# Shaping a nanobody against an acyl carrier protein

The target is an acyl carrier protein from Actinomyces, one of a family that ferries growing acyl chains between enzymes.

Target sequence: MAEQSNDDVLAVITQIVSEESGVDAEDITRSTTFAQDLDVDSLGLLTIATQVEERFGVALDDSLIPTLPTVGALVDLVTAKRA

The site spans helices and loops, mainly from Asp61 to Lys81, with additions such as Arg30, Ser31 and Ser42. None of these binders has been made or assayed, so structures and outcomes alike are computed.

Starting nanobody: EVQLLESGGGEVQPGGSLRLSCAASGFTFSKYFMSWYRQAPGKQREWVSTIYTEGLPLYAESVKGRFTISRDNAKNTLYLQMSSLRAEDTAVYYCAATAPGKMLYADDDYGPDGYWGQGTLVTVKP

Predicted starting complex, target first:
Amino acid sequence: MAEQSNDDVLAVITQIVSEESGVDAEDITRSTTFAQDLDVDSLGLLTIATQVEERFGVALDDSLIPTLPTVGALVDLVTAKRA
Amino acid sequence: EVQLLESGGGEVQPGGSLRLSCAASGFTFSKYFMSWYRQAPGKQREWVSTIYTEGLPLYAESVKGRFTISRDNAKNTLYLQMSSLRAEDTAVYYCAATAPGKMLYADDDYGPDGYWGQGTLVTVKP
């Protein structure tokens, strides 16, 4: 019940990140960093987080945004919060 | 008055293990998200792991399966158990605390990113 495919979560988040960063989704992996690899600043990361909250129906605390430097960390947080 | 004091760093052989501790004071430890970051010489600071107030851990891809974050709210202490250490794990490791909820800099006494320790050096010998 609480378990949904991480591939589904990763795919959706990758698409959102791709749209915000302008980087092709195929070049984005779990290890991809928002700041260094994607040149996404704090405003851009907040925008991504807001879209993720809407798509998955989860709440991501603003205090966590500076601690989520990679796409994979965001995926794992969303997966945990949906449970 | 807020203090985060890291300890447990040192030199270790490749494949070895270390346990880092972070003693916290000056705030209600159980209400804060706790994190470890690290910074290798000549590199930018890198997130390692975060543990939520409810105990949910998150890890960077580079440390998954090798590092374990934990907290002991009765002792106001955060831990990082590091195993299978490699040369690339050599860094100064920092403890950090962030309050849950809205933006920290709007509500906190320390600044936008919460509270930080001064670091403990981990060296994995070649």

Numbering runs sequentially along each chain, without an antibody scheme. Initially, binder Phe33, Tyr52, Leu56 and Leu58 cover target Leu64, Asp76, Leu77 and Ala80. Binder Trp47 rests on target Pro69 and Ala73, while binder Glu54, Glu61 and Lys64 form salt bridges with target Lys81, Arg30 and Asp76, respectively. Every mutation is in the binder, and each candidate is built from and compared with the current lead, the best design so far.

## Phenylalanine 33 to tyrosine, leucine 58 to isoleucine

How do these conservative mutations in CDR1 and CDR2 fare?

Result: The candidate is expected to be a weaker binder and is dropped. In the current lead, Phe33 lies against target Leu64, and Leu58 against target Asp76 and Leu77. The candidate cannot be placed reliably, so either the added hydroxyl or the altered branching could be responsible.

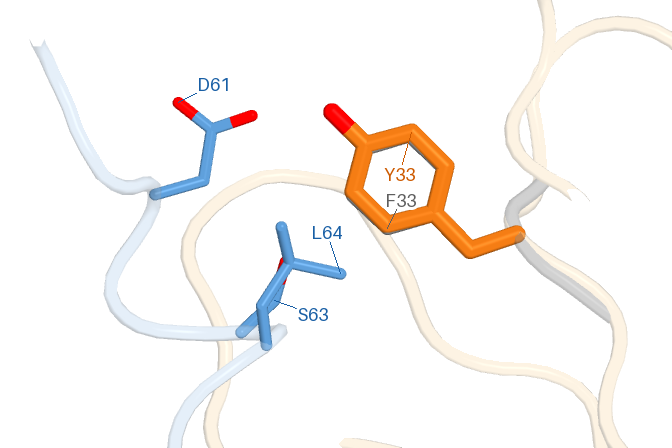
Phenylalanine 33 (gray) to tyrosine (orange), overlaid on the earlier pose, with target Asp61, Ser63 and Leu64 in blue. Each close-up shows one of several predicted models, with close polar atoms joined by dashes; the text goes by what most predictions agree on, which may be fewer bonds.

## Serine 35 to glutamate, proline 100 to leucine

What follows from adding charge to CDR1 and flexibility to CDR3?

Result: The predicted effect is negative, and neither mutation is kept. Ser35 has no lasting target contact, and Pro100 only grazes target Ser63. With no dependable model of the new complex, the contacts leave the loss unexplained.

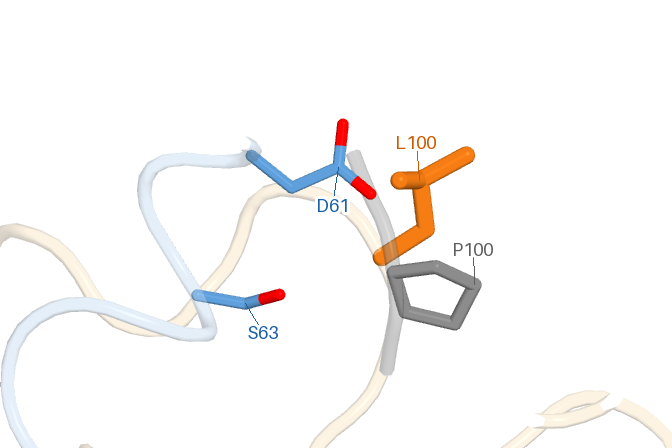
Proline 100 to leucine, overlaid on the earlier pose near target Asp61 and Ser63.

## Alanine 99 to histidine, methionine 103 to lysine

Does a more polar CDR3 matter?

Result: The pair is predicted to be tolerated, without displacing the current lead. Position 99 stays out of steady contact, and Lys103 gives up methionine's faint touch on target Asp62. The backbone of binder Ala106 gains a hydrogen bond to target Ser42, with no net benefit.

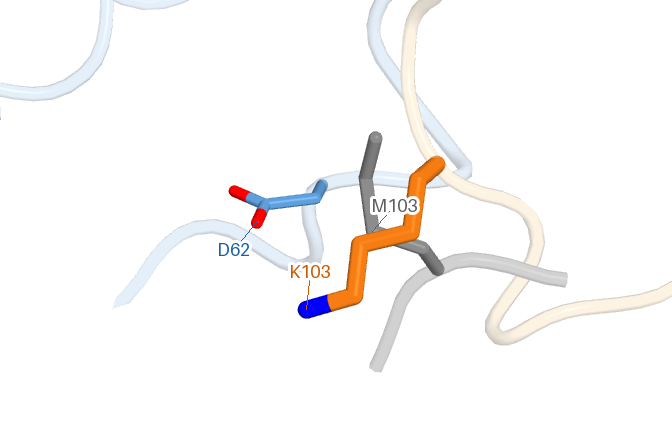
Methionine 103 to lysine, with target Asp62.

## Tyrosine 52 to phenylalanine, alanine 99 to serine

What if CDR2 loses a hydroxyl and CDR3 gains one?

Result: Predicted binding is about the same, and the current lead stays. Phe52 keeps tyrosine's contact with target Leu64 but not Leu77, while position 99 still has no steady partner. The tyrosine hydroxyl seems dispensable here.

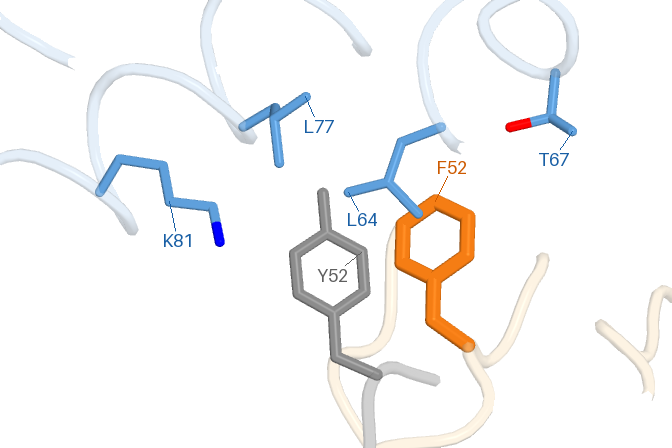
Tyrosine 52 to phenylalanine, with target Leu64, Thr67, Leu77 and Lys81.

## Tyrosine 52 to arginine, aspartate 113 to valine

How does adding a charge in CDR2 and removing one in CDR3 play out?

Result: The pair is predicted to be damaging and is discarded. Tyr52 lies on target Leu64 and Leu77, whereas Asp113 has no steady contact. Arginine may suit those leucines poorly, but the candidate's placement is uncertain and neither mutation is isolated.

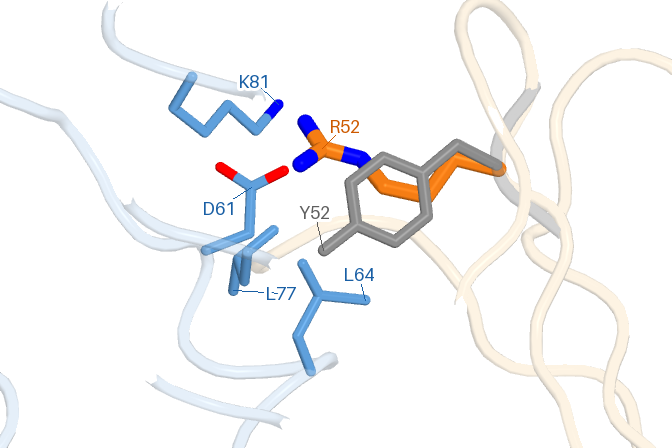
Tyrosine 52 to arginine, overlaid on the earlier pose near target Asp61, Leu64, Leu77 and Lys81.

## Leucine 58 to phenylalanine, aspartate 109 to leucine

What do a ring in CDR2 and a nonpolar residue in CDR3 do?

Result: This candidate is expected to be a stronger binder and becomes the current lead. Phe58 retains target Asp76 and Leu77 and also reaches Leu68. Leu109 meets target Ala35, where aspartate had no steady partner. The nanobody shifts, so its Thr50 hydrogen-bonds to the backbone of target Thr67 and its Thr98 rests against that residue. Broader nonpolar contact plausibly helps, though the credit cannot be divided.

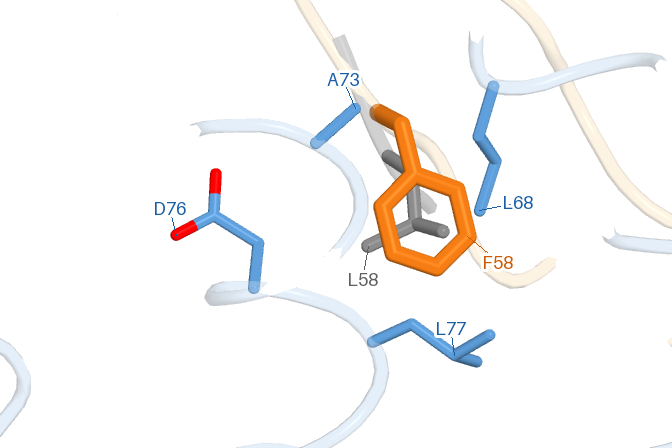
Leucine 58 to phenylalanine, with target Leu68, Ala73, Asp76 and Leu77.

## Phenylalanine 58 to tyrosine, methionine 103 to histidine

How are polar rings received at these CDR2 and CDR3 positions?

Result: The predicted effect is strongly negative, so the current lead stands. Phe58 sits on target Leu68, Asp76 and Leu77, and Met103 now contacts target Ser42, Leu45, Leu46 and Pro66. Burying polar groups in these largely nonpolar patches may be costly, but no trustworthy pose emerges to support that.

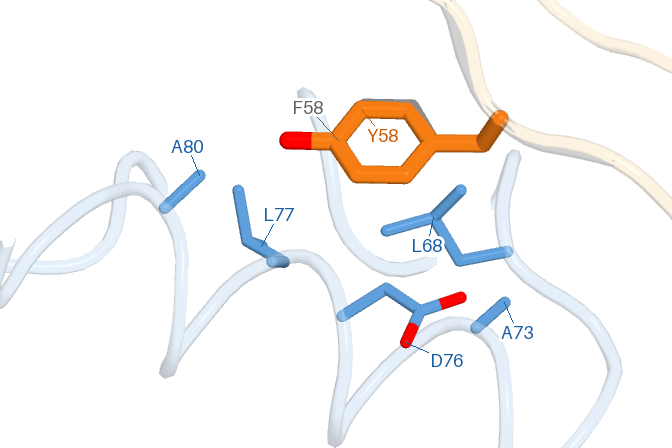
Phenylalanine 58 to tyrosine, overlaid on the earlier pose near target Leu68, Asp76 and Leu77.

## Alanine 106 to serine, aspartate 113 to tyrosine

What comes of these hydroxyl-bearing side chains in CDR3?

Result: The predicted effect is neutral, and the pair is not adopted. Ser106 brushes target Ser42 as alanine does. Unlike aspartate, Tyr113 lies on target Pro66 and Thr67, and in the shifted pose binder Tyr105 meets target Leu46. Added contacts alone do not guarantee a gain.

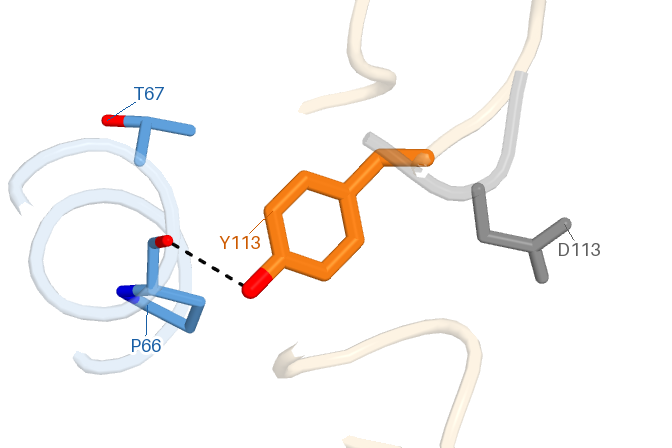
Aspartate 113 to tyrosine, with target Pro66 and Thr67.

## Tyrosine 52 to alanine, alanine 106 to serine

What happens when CDR2 loses a ring alongside this CDR3 mutation?

Result: The pair is predicted to be advantageous, and both are carried forward. Ala52 only skims target Leu64, where tyrosine covered Leu64 and Leu77, and position 106 loses its light touch on target Ser42. However, binder Phe58 now reaches target Leu64, and binder Trp47 hydrogen-bonds to the backbone of target Thr67. Less bulk at 52 may let neighbors settle closer, although Ser106 could contribute.

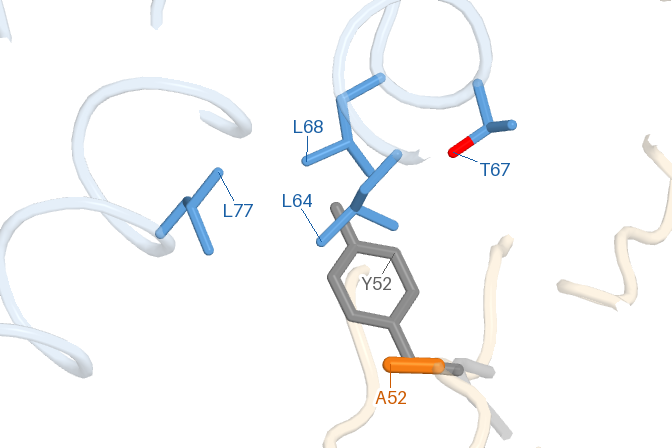
Tyrosine 52 to alanine, with target Leu64, Thr67, Leu68 and Leu77.

## Phenylalanine 33 to histidine

How does a smaller, polar ring in CDR1 compare?

Result: The predicted effect is positive, and His33 joins the current lead. It preserves phenylalanine's packing against target Ser63 and Leu64 and adds hydrogen bonds to Asp61 and Ser63. Histidine's flat ring and its nitrogens appear to suit this boundary between nonpolar and polar surface.

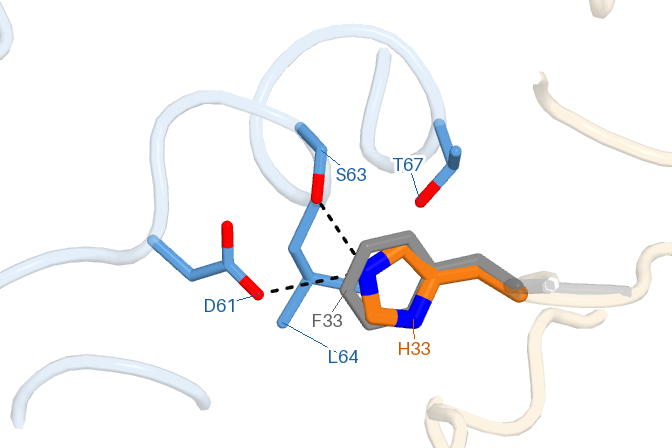
Phenylalanine 33 to histidine, with target Asp61, Ser63, Leu64 and Thr67.

## Serine 35 to phenylalanine

What does a large side chain do at this CDR1 position?

Result: It is predicted to be severely damaging, so serine stays. Phe35 presses on target Thr67, which serine only grazes, and the nanobody shifts. Binder Tyr105 gains contacts with target Ala35 and Val40, but hydrogen bonds vanish from binder His33 to target Asp61 and from binder Trp47 and Thr50 to the target Thr67 backbone. The ring probably pries these partners apart.

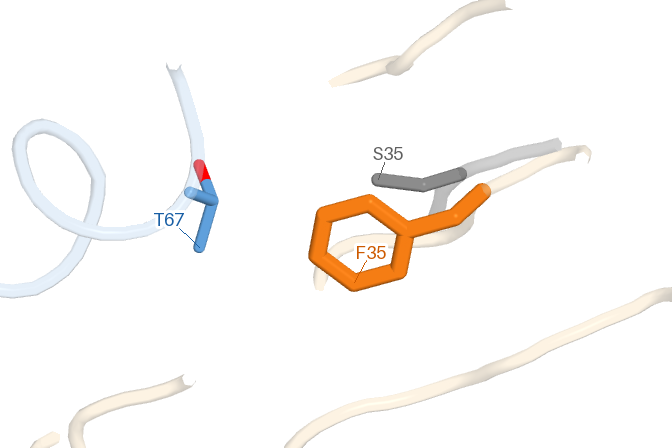
Serine 35 to phenylalanine, with target Thr67.

## Alanine 52 to tyrosine, phenylalanine 58 to leucine

How do the original CDR2 residues perform in this setting?

Result: The candidate is expected to be a much weaker binder and is set aside. Tyr52 keeps alanine's contact with target Leu64 and adds hydrogen bonds to that residue's backbone and to Thr67. Yet binder Leu58 lacks the contacts with target Leu64 and Leu68, and binder Thr50 loses target Leu68 and its Thr67 backbone bond. The new bonds apparently cannot repay those losses.

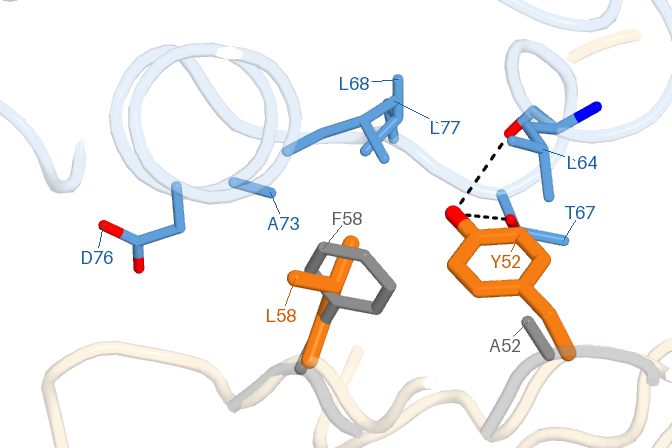
Alanine 52 to tyrosine and phenylalanine 58 to leucine, with target Leu64, Thr67, Leu68 and Leu77.

## Alanine 52 to tyrosine, threonine 98 to valine

What if that tyrosine comes with a CDR3 mutation instead?

Result: The predicted effect is strongly negative, and neither is retained. Tyr52 extends beyond target Leu64 to Leu68 and Leu77, while Val98 keeps threonine's contact with target Thr67. Binder Phe58 loses target Leu64, and binder Thr50 stops packing against Thr67. Tyrosine seems to crowd its neighbors, though valine may share the blame.

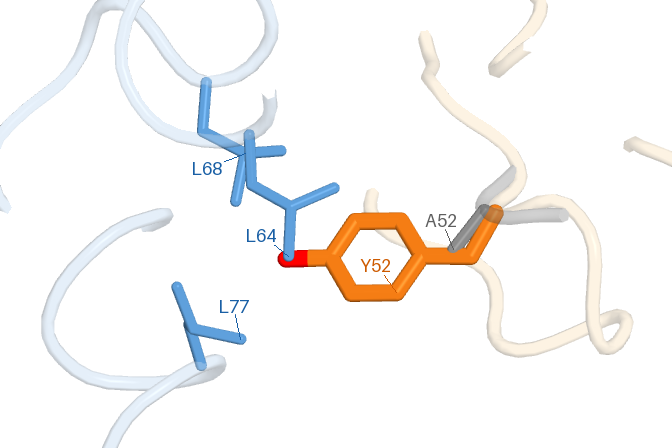
Alanine 52 to tyrosine, with target Leu64, Leu68 and Leu77.

## Threonine 50 to tyrosine

How does an aromatic residue fare at this CDR2 position?

Result: The mutation is predicted to be highly damaging and is rejected. Thr50 hydrogen-bonds to the backbone of target Thr67 and nestles against Thr67 and Leu68. The candidate has no reliable placement, but tyrosine is probably too long to reproduce that close fit.

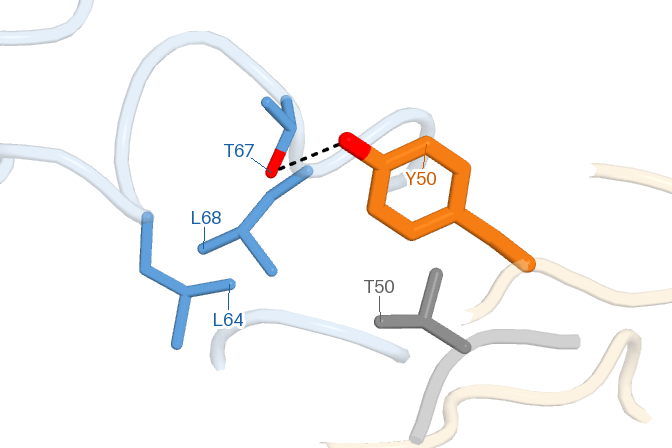
Threonine 50 to tyrosine, overlaid on the earlier pose near target Leu64, Thr67 and Leu68.

## Proline 112 to alanine, aspartate 113 to tyrosine

What is the effect of changing these CDR3 neighbors together?

Result: The candidate is expected to be a stronger binder and becomes the current lead. Neither old residue holds a steady contact, whereas Ala112 meets target Pro66 and Tyr113 meets target Thr67. Tyr113 brought no net gain when paired with Ser106 earlier, so removing proline may help the loop settle, though the surrounding design has also changed.

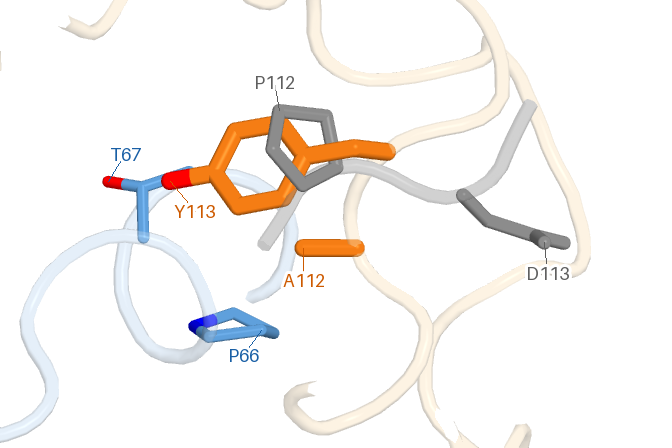
Proline 112 to alanine and aspartate 113 to tyrosine, with target Pro66 and Thr67.

## Histidine 33 to phenylalanine, tyrosine 113 to glutamine

What follows from a nonpolar ring in CDR1 and an amide in CDR3?

Result: The predicted effect is sharply negative, leaving the current lead in place. Phe33 touches target Asp61, Ser63 and Leu64 but cannot make histidine's hydrogen bonds, and Gln113 loses target Thr67. Binder Leu109 gains target Ser42, while binder Thr50 and Ala52 lose their packing against target Thr67 and Leu64, respectively. The missing bonds likely matter, given the earlier result for histidine alone.

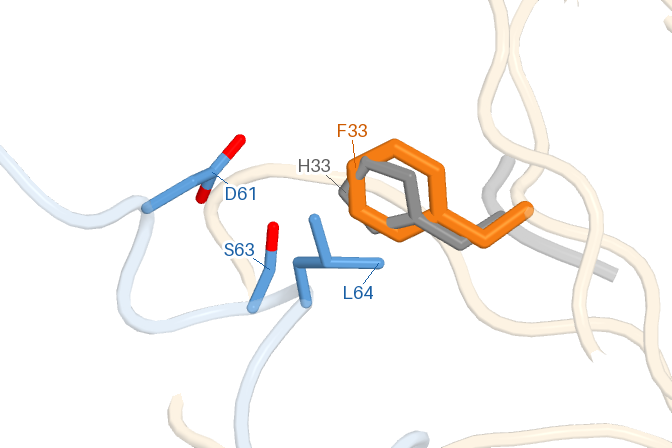
Histidine 33 to phenylalanine, with target Asp61, Ser63 and Leu64.

## The resulting design and the target's preferences

The best design carries His33, Ala52, Phe58, Ser106, Leu109, Ala112 and Tyr113. It is expected to be a far stronger binder than the starting nanobody, and its interface is modelled with confidence.

Final sequence: EVQLLESGGGEVQPGGSLRLSCAASGFTFSKYHMSWYRQAPGKQREWVSTIATEGLPFYAESVKGRFTISRDNAKNTLYLQMSSLRAEDTAVYYCAATAPGKMLYSDDLYGAYGYWGQGTLVTVKP

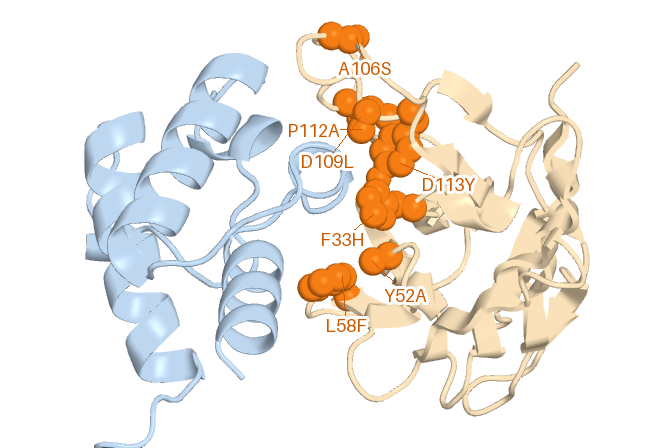
The final complex, with the target pale blue, the binder pale orange and side chains that differ from the start as orange spheres.

The predictions favor a close fit around target Leu64, Thr67 and Leu68. Binder Trp47 and the compact Thr50 supply hydrogen bonds to the target Thr67 backbone. A nonpolar ring at binder position 58 covers target Leu64, Leu68 and Leu77, apparently best with a small residue at 52. At binder position 33, the preference is for histidine, which both packs and hydrogen-bonds at the edge formed by target Asp61 and Ser63.

Around this core, the favored design sets a small Ala112 and an aromatic Tyr113 against target Pro66 and Thr67. It also keeps salt bridges from binder Glu61 and Lys64 to target Arg30 and Asp76.

The predictions disfavor bulky rings at binder positions 35, 50 and 52 and, less certainly because the mutations came in pairs, a hydroxyl on the ring at 33 or 58. Above all, they argue against gaining new contacts at the expense of the close fit on target Thr67.